# Mutating a minibinder against a META domain-containing protein

The target was a META domain-containing protein from *Wielerella bovis*, possibly a single domain of it.

Target sequence: MKFLPLLCAALLCACTTSIPNQQNTIVNQQNAPSLPLAGKWQLAAFTGFSTQQIQQAQAYMDLSKMPDAHANMGCNQLIFQAKIIDATQIQFDNIASTLMACDEEMKLEQTFSQASHQGAWTYSLQNNRLILRHEMGVEMQFTP

Starting binder sequence: QKNPEIYFFRPFKDENGEARVEIIPADGETVVILDEDEVREFFREYGMEDQLEVFLAQMRAVLQ

Predicted complex (target, then binder):
């Protein structure tokens, strides 16, 4: 029933095979023809949240090393896989977070995670903004 | 971000539709996968019982 010893043992092994930081030997960052979505994106609008909530969250999504991605939307650190599915869709899989309990500050990450678990997002780039729309009616807009 | 003492918690449904939680060190590979009963024990062992029901509710909402 003690999880810590198992975590410690697995920690020794896990240090070598990693979460994806290890080896993506340059590959797709340099060979990908125009990855117009690559970059660190600041949240500027999010359906259901006021401008003040968004400004206080200082939320960002970092797509610089796709498919490996991370974000912070005001509370927990998120890590996930971001995959362009086709010319209009991006999918965010395997979303994991740290375990902080925040009140209102968690609502952005919860909305993002719930929508992403239900399917892919439609993306577009317009005037230096990344726009993500979900079939559930949620939209996020980001600037560089 | 390079702190090996930081862990991420990934809720997911397994191939049978059962809710699970993967625990992932920031610089390593998944160390353990827990079912709901094991999550309850983990939170008790680490003194996190006051966060447990909030975490379980959020996990269920995300996995719906």
């Amino acid at each position: 029933m003690k999880f810590l010893p198992l975590l410690c043992a697995a920690l020794l092994c896990a240090c070598t095979t990693s979460i994806p930081n290890q080896q993506n030997t340059i590959v797709n960052q340099q060979n990908a023809p125009s990855l117009p979505l690559a970059g660190k994106w600041q949240l500027a609008a999010f359906t259901g949240f006021s401008t003040q909530q968004i400004q206080q969250a200082q939320a960002y999504m970092d797509l610089s090393k796709m498919p490996d991605a991370h974000a912070n939307m005001g509370c927990n650190q998120l890590i996930f896989q971001a995959k362009i599915i086709d010319a209009t869709q991006i999918q965010f899989d395997n979303i994991a977070s740290t375990l902080m309990a925040c009140d209102e500050e968690m609502k952005l990450e919860q909305t993002f995670s719930q929508a992403s678990h239900q399917g892919a997002w439609t993306y577009s780039l317009q005037n230096n903004r990344l726009i993500l729309r979900h079939e559930m009616g949620v939209e996020m807009q980001f600037t560089p | 971000q390079k702190n090996p003492e930081i862990y991420f918690f990934r809720p997911f449904k397994d191939e049978n539709g059962e809710a699970r939680v993967e625990i992932i060190p920031a610089d390593g590979e998944t160390v353990v996968i827990l079912d709901e009963d094991e999550v309850r024990e983990f939170f008790r062992e680490y003194g996190m019982e006051d966060q447990l029901e909030v975490f379980l509710a959020q996990m269920r909402a995300v996995l719906q």

All structures and outcomes described here were computed, and none was measured experimentally.

## Helix 2 and positions away from the interface

The first design, A61G, scored below the starting binder, which remained the parent sequence. In helix 2 of the binder, A61 had only grazed target Q114, yet with glycine the complex could not be modelled with confidence. So small a contact hardly explains this, and glycine's tendency to loosen helices may have mattered more.

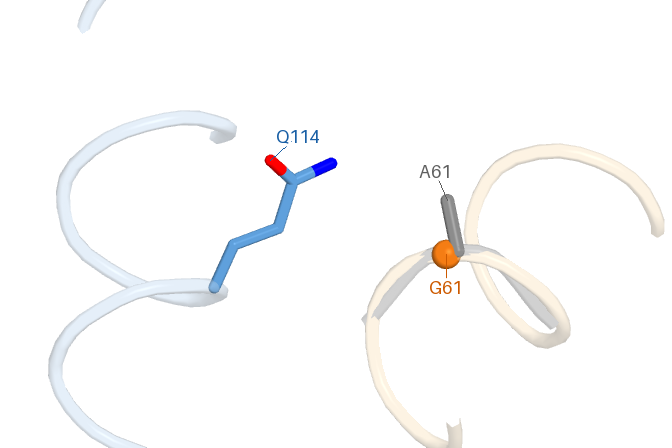
A61G laid onto the earlier pose near target Q114, with the old side chain gray, the new one orange and target residues blue. Throughout, dashed lines are the polar contacts of just the one model drawn; the description keeps to bonds found in a majority of the models.

A26P+Q58E was predicted to improve binding and became the parent sequence. Position 26, in a loop, had no lasting target contact before or after. In helix 2, Q58 had brushed target M106 and Q110, whereas E58 packed against Q110 and hydrogen-bonded to Q114, whose amide is a natural donor for a carboxylate. The pose shifted, bringing binder Q51, A61 and V62 against target A101, Q114 and S113, respectively. The new bond may have helped, but the two mutations were not tested separately.

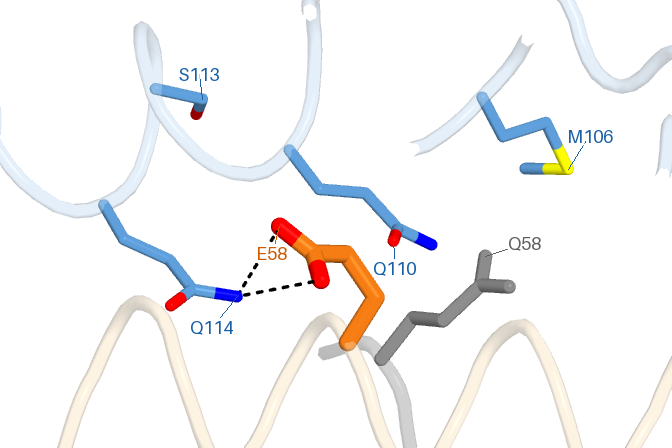
Q58E with target M106, Q110, S113 and Q114.

V21A scored above its parent and was carried forward in turn. Neither residue at this strand 2 position made steady contact with the target. Binder R10 gained a hydrogen bond to target N94 but stopped packing on I95, while binder E58 and A61 loosened against target Q110 and Q114. These mixed changes do not readily explain the gain, which was presumably indirect.

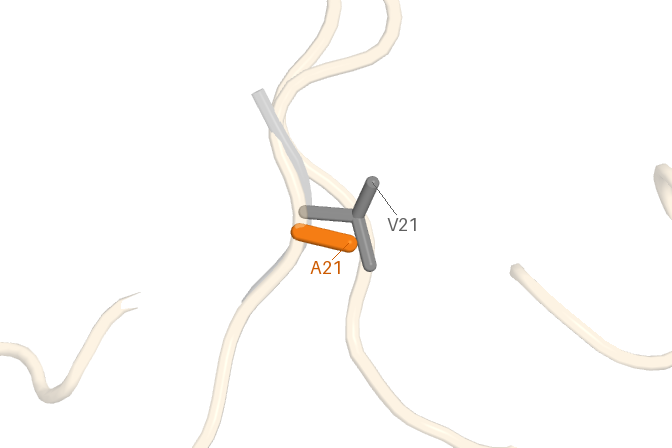
V21A, with no target residue near enough to be drawn.

## Strand 1 and the residues around target L99

E5L+Q51G+V54N was far inferior by the score and gave no reliable pose. In the parent, binder E5 of the N-terminal loop lay against target M100. From helix 2, Q51 hydrogen-bonded to the backbone of target L99 and packed on A101, and V54 rested on target M106. Glycine cannot supply that side-chain bond, and asparagine is a polar partner for methionine, so either mutation could have contributed.

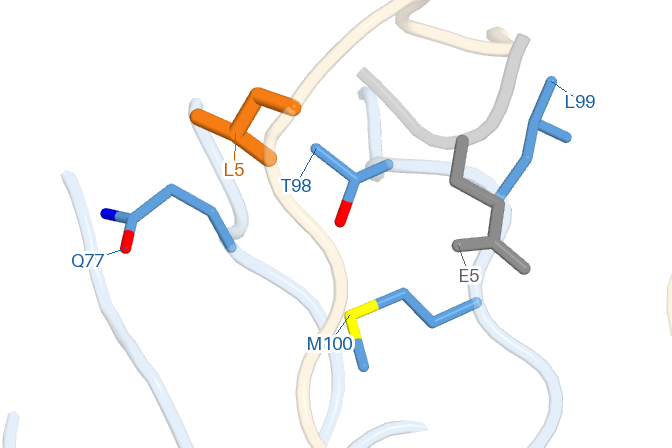
E5L laid onto the earlier pose, with target Q77, T98, L99 and M100.

F9Y+A61G also scored far below the parent, again without a dependable pose. Binder F9, in strand 1, had formed a backbone-to-backbone hydrogen bond with target S97 and packed on L99, while binder A61 lightly touched target Q114 and H117. An added hydroxyl may sit poorly beside leucine, but A61G had already been unfavorable alone, so the tyrosine's share is uncertain.

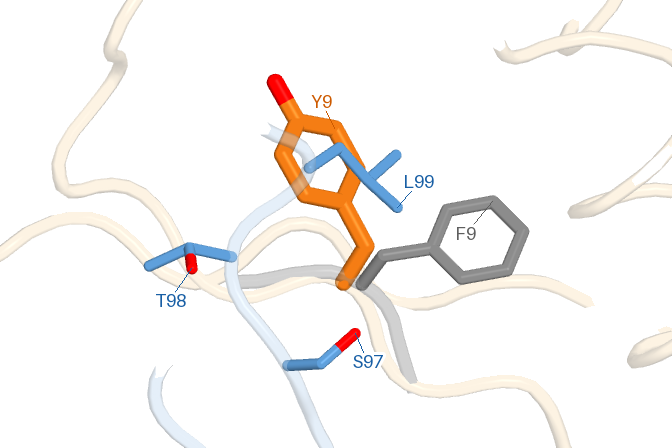
F9Y with target S97, T98 and L99.

F42M+F43P+E58I was predicted to impair binding greatly. In binder helix 1, F43 had packed on target L99 and F42 had skimmed it, and neither replacement kept a steady contact. Binder I58 packed on target Q110, where E58 had made light contacts with Q110, S113, Q114 and H117. That packing evidently did not compensate, perhaps because proline both removed an aromatic partner of L99 and disturbed the helix.

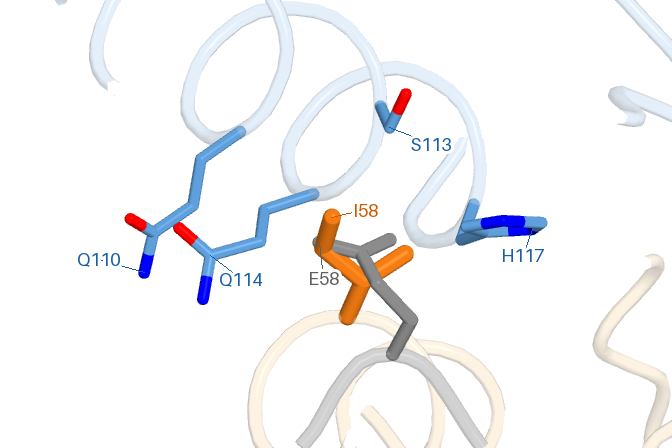
E58I with target Q110, S113, Q114 and H117.

F8Q+V54P+F55I fell far below the parent by the score, and the binder adopted a different pose. Its F8 had covered target I79, A96, S97 and T98, with V54 on target M106 and F55 on target L99. Now Q8 met L99, P54 met target H70, Q77 and I79, and I55 lay on I79, S97 and T98. A polar residue on a largely nonpolar patch and a proline in helix 2 could each have undermined the original arrangement.

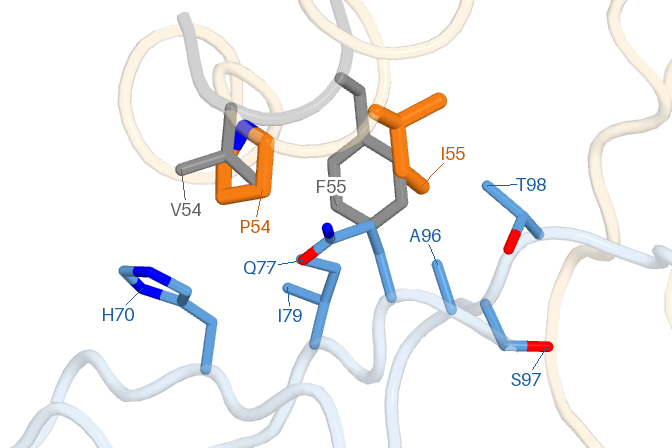
F55I and V54P, with the old binder laid onto the new pose beside target H70, Q77, I79, A96, S97 and T98.

For F9W+F42V+F43Y, predicted binding was much poorer, and no pose was assigned confidently. All three binder phenylalanines had bordered target L99, F42 only marginally. Enlarging one, shrinking another and adding a hydroxyl to the third probably spoiled the fit of this hydrophobic cluster.

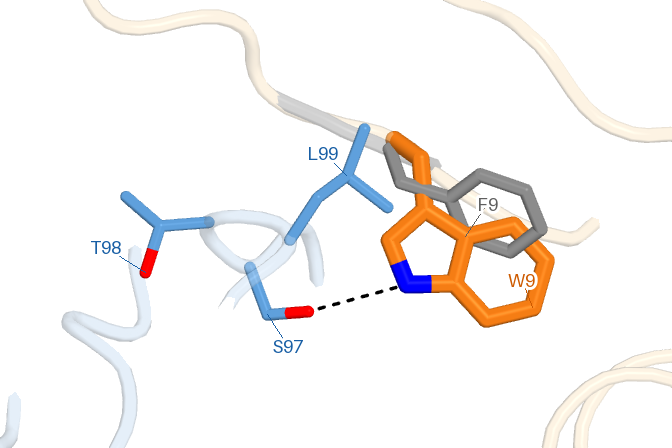
F9W with target S97, T98 and L99.

Y7E alone scored far below the parent and left the pose uncertain. Binder Y7, in the loop before strand 1, had made only glancing contact with target S97, T98 and L99, too little to explain the loss directly. The ring may have supported the binder's fold, or a charge may have been unwelcome so near L99.

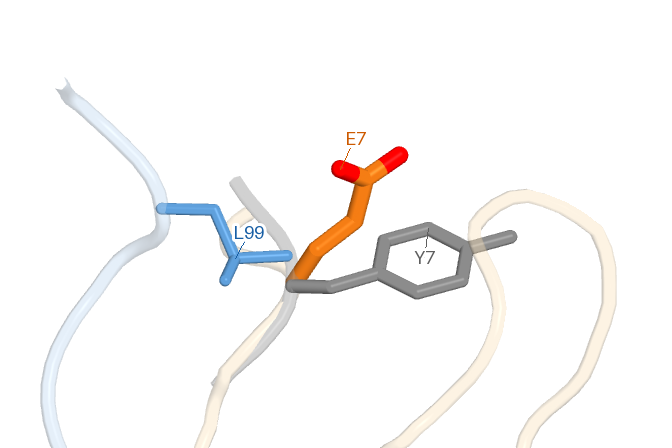
Y7E with target L99.

F9L+P11H+F55M was likewise much inferior by the score, with no trustworthy pose. Binder F9 and F55 had both packed on target L99, and P11, in strand 1, had brushed target I95 and H117. Leucine and methionine preserved hydrophobicity, which hints that aromatic shape mattered, although losing the proline could equally have been responsible.

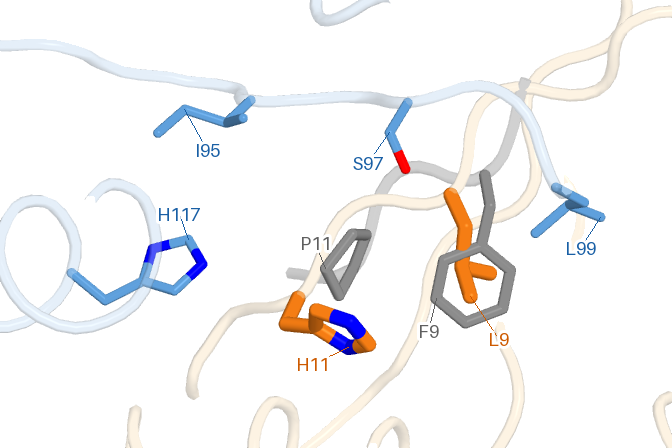
F9L and P11H with target I95, S97, L99 and H117.

## The N-terminal segment and helix 2

E5G scored about level with the parent and was not retained. Binder E5 had packed on target M100, whereas glycine merely grazed T98. The contact with M100 therefore appeared dispensable in this parent.

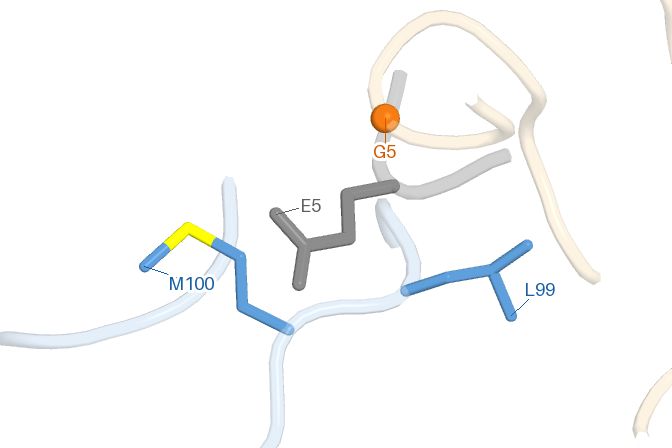
E5G with target L99 and M100.

P11I+P26D was predicted to impair binding severely, and the model found no convincing pose. Binder P11 had only lightly met target I95 and H117, and P26 had no steady contact. Since proline restricts the backbone, a conformational cost seems more plausible than a loss of packing.

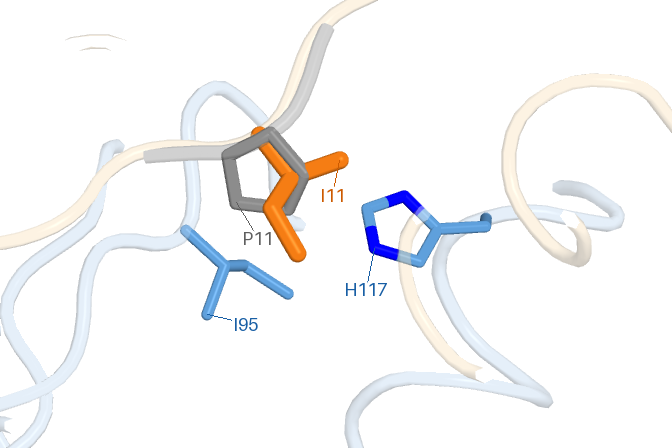
P11I laid onto the earlier pose, with target I95 and H117.

F8I+Q51L+A61F scored below the parent. Of the target residues that binder F8 had covered, I8 kept only T98. Binder L51 packed on target A101 and M106 but could not hydrogen-bond to the L99 backbone, while F61 pressed on target Q114 and H117, which alanine had only brushed. Binder R10 also lost its bond and packing with target N94, and V62 left target H117. The added packing along helix 2 apparently did not offset these losses.

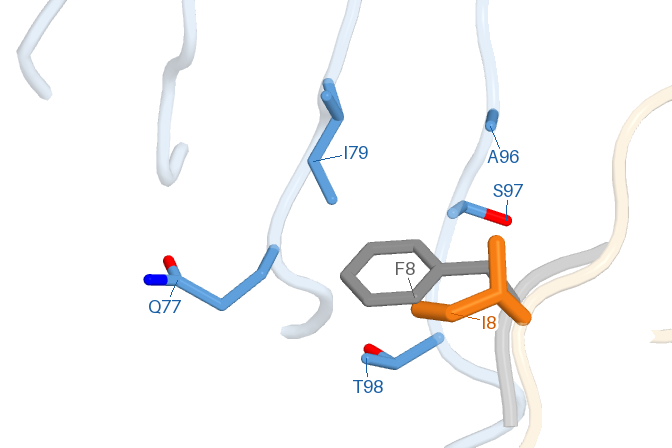
F8I with target Q77, I79, A96, S97 and T98.

K2P+I6N+F8L was far superior by the score and became the parent sequence. Binder position 2 stayed clear of the target, N6 grazed target T98 where I6 had made no steady contact, and L8 kept the packing on target I79, A96 and S97 while giving up T98. Binder P4 now packed on target L99 and formed a backbone-to-backbone hydrogen bond with it, and Q51 added packing on the same leucine. The N-terminal loop seems to have settled against the target, though no single mutation can be credited.

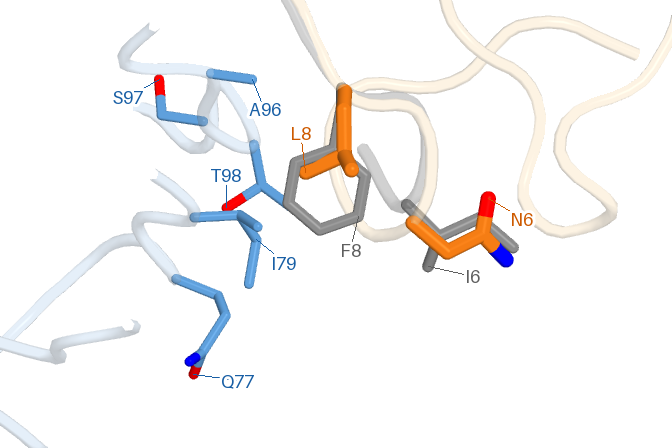
F8L and I6N with target Q77, I79, A96, S97 and T98.

N6G+Q51H+A57E scored far below this new parent. Binder G6 lost the light contact with target T98, and H51 packed on target M100 and A101 but gave up both the bond and the packing with L99. Position 57, in helix 2, grazed target Q114 before and after. Binder P4 lost its hold on L99, and E5 left M100, suggesting that the loop had come loose, possibly because glycine made it more flexible.

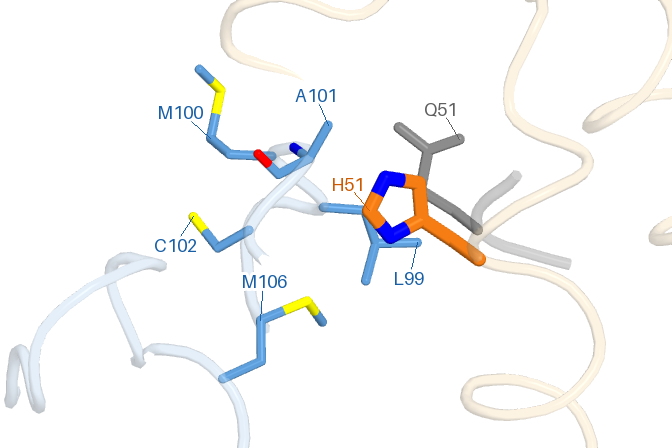
Q51H with target L99, M100, A101, C102 and M106.

V32L+Q51H was inferior by the score and was not kept. Position 32, in strand 3, made no steady target contact with either residue. Here binder H51 retained the hydrogen bond to the target L99 backbone and the packing on A101, but packed on M100 in place of L99. Binder V54 lost its packing on target Q110, and E58 its bond to Q114. The rigid imidazole may have displaced helix 2, although an internal effect of V32L cannot be excluded.

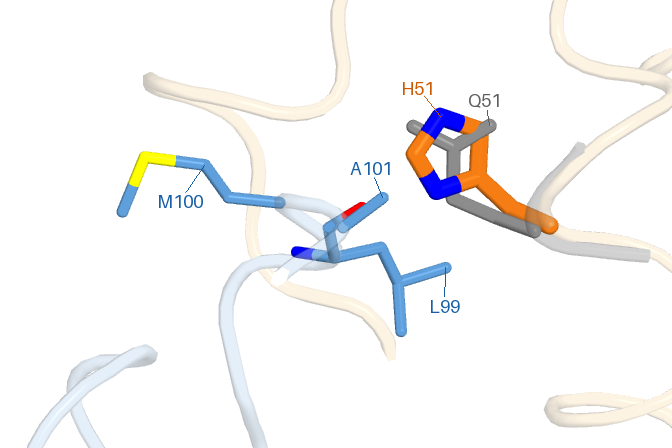
Q51H with target L99, M100 and A101.

## The interface as a whole

The best design carried K2P+I6N+F8L+V21A+A26P+Q58E. It scored far above the starting binder, and its interface was predicted with confidence.

Final binder sequence: QPNPENYLFRPFKDENGEARAEIIPPDGETVVILDEDEVREFFREYGMEDQLEVFLAEMRAVLQ

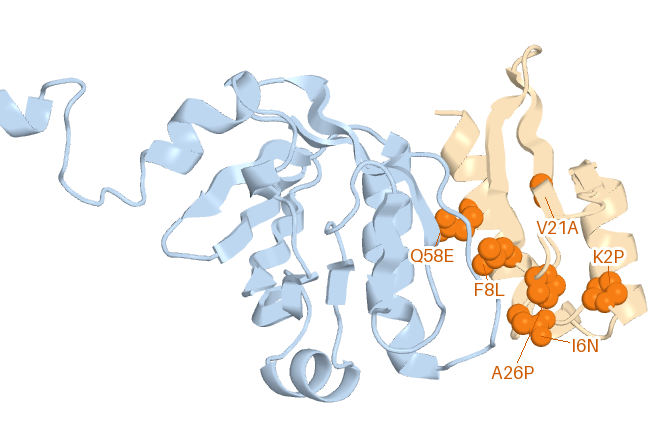
The final complex, with the target pale blue, the binder pale orange and side chains that differ from the start as orange spheres.

The predictions favored a binder that enclosed target L99 with nonpolar side chains, here P4, F9, F43, M48 and F55. They also favored hydrogen bonds to the backbone of that target loop, from the binder's main chain at F9 (to S97) and P4 (to L99), and from glutamine at 51 (to L99). Leucine or phenylalanine at binder position 8 suited target I79 and A96, and binder R10 supplied a hydrogen bond to target N94.

Along the target's helical face, the favored design placed a small hydrophobe, V54, on M106 and Q110, and a polar residue, E58, within hydrogen-bonding reach of Q114 and H117. Binder A61 and V62 packed on target H117, and binder Q64 on target Q118.

The predictions most directly disfavored glycine at binder position 61 and glutamate at 7. Helical prolines and replacements of F9, P11 or Q51 also appeared only in poorer designs, though always alongside other mutations. The side chain at position 5 seemed expendable, but a slight contact was no guarantee that a residue could be changed freely.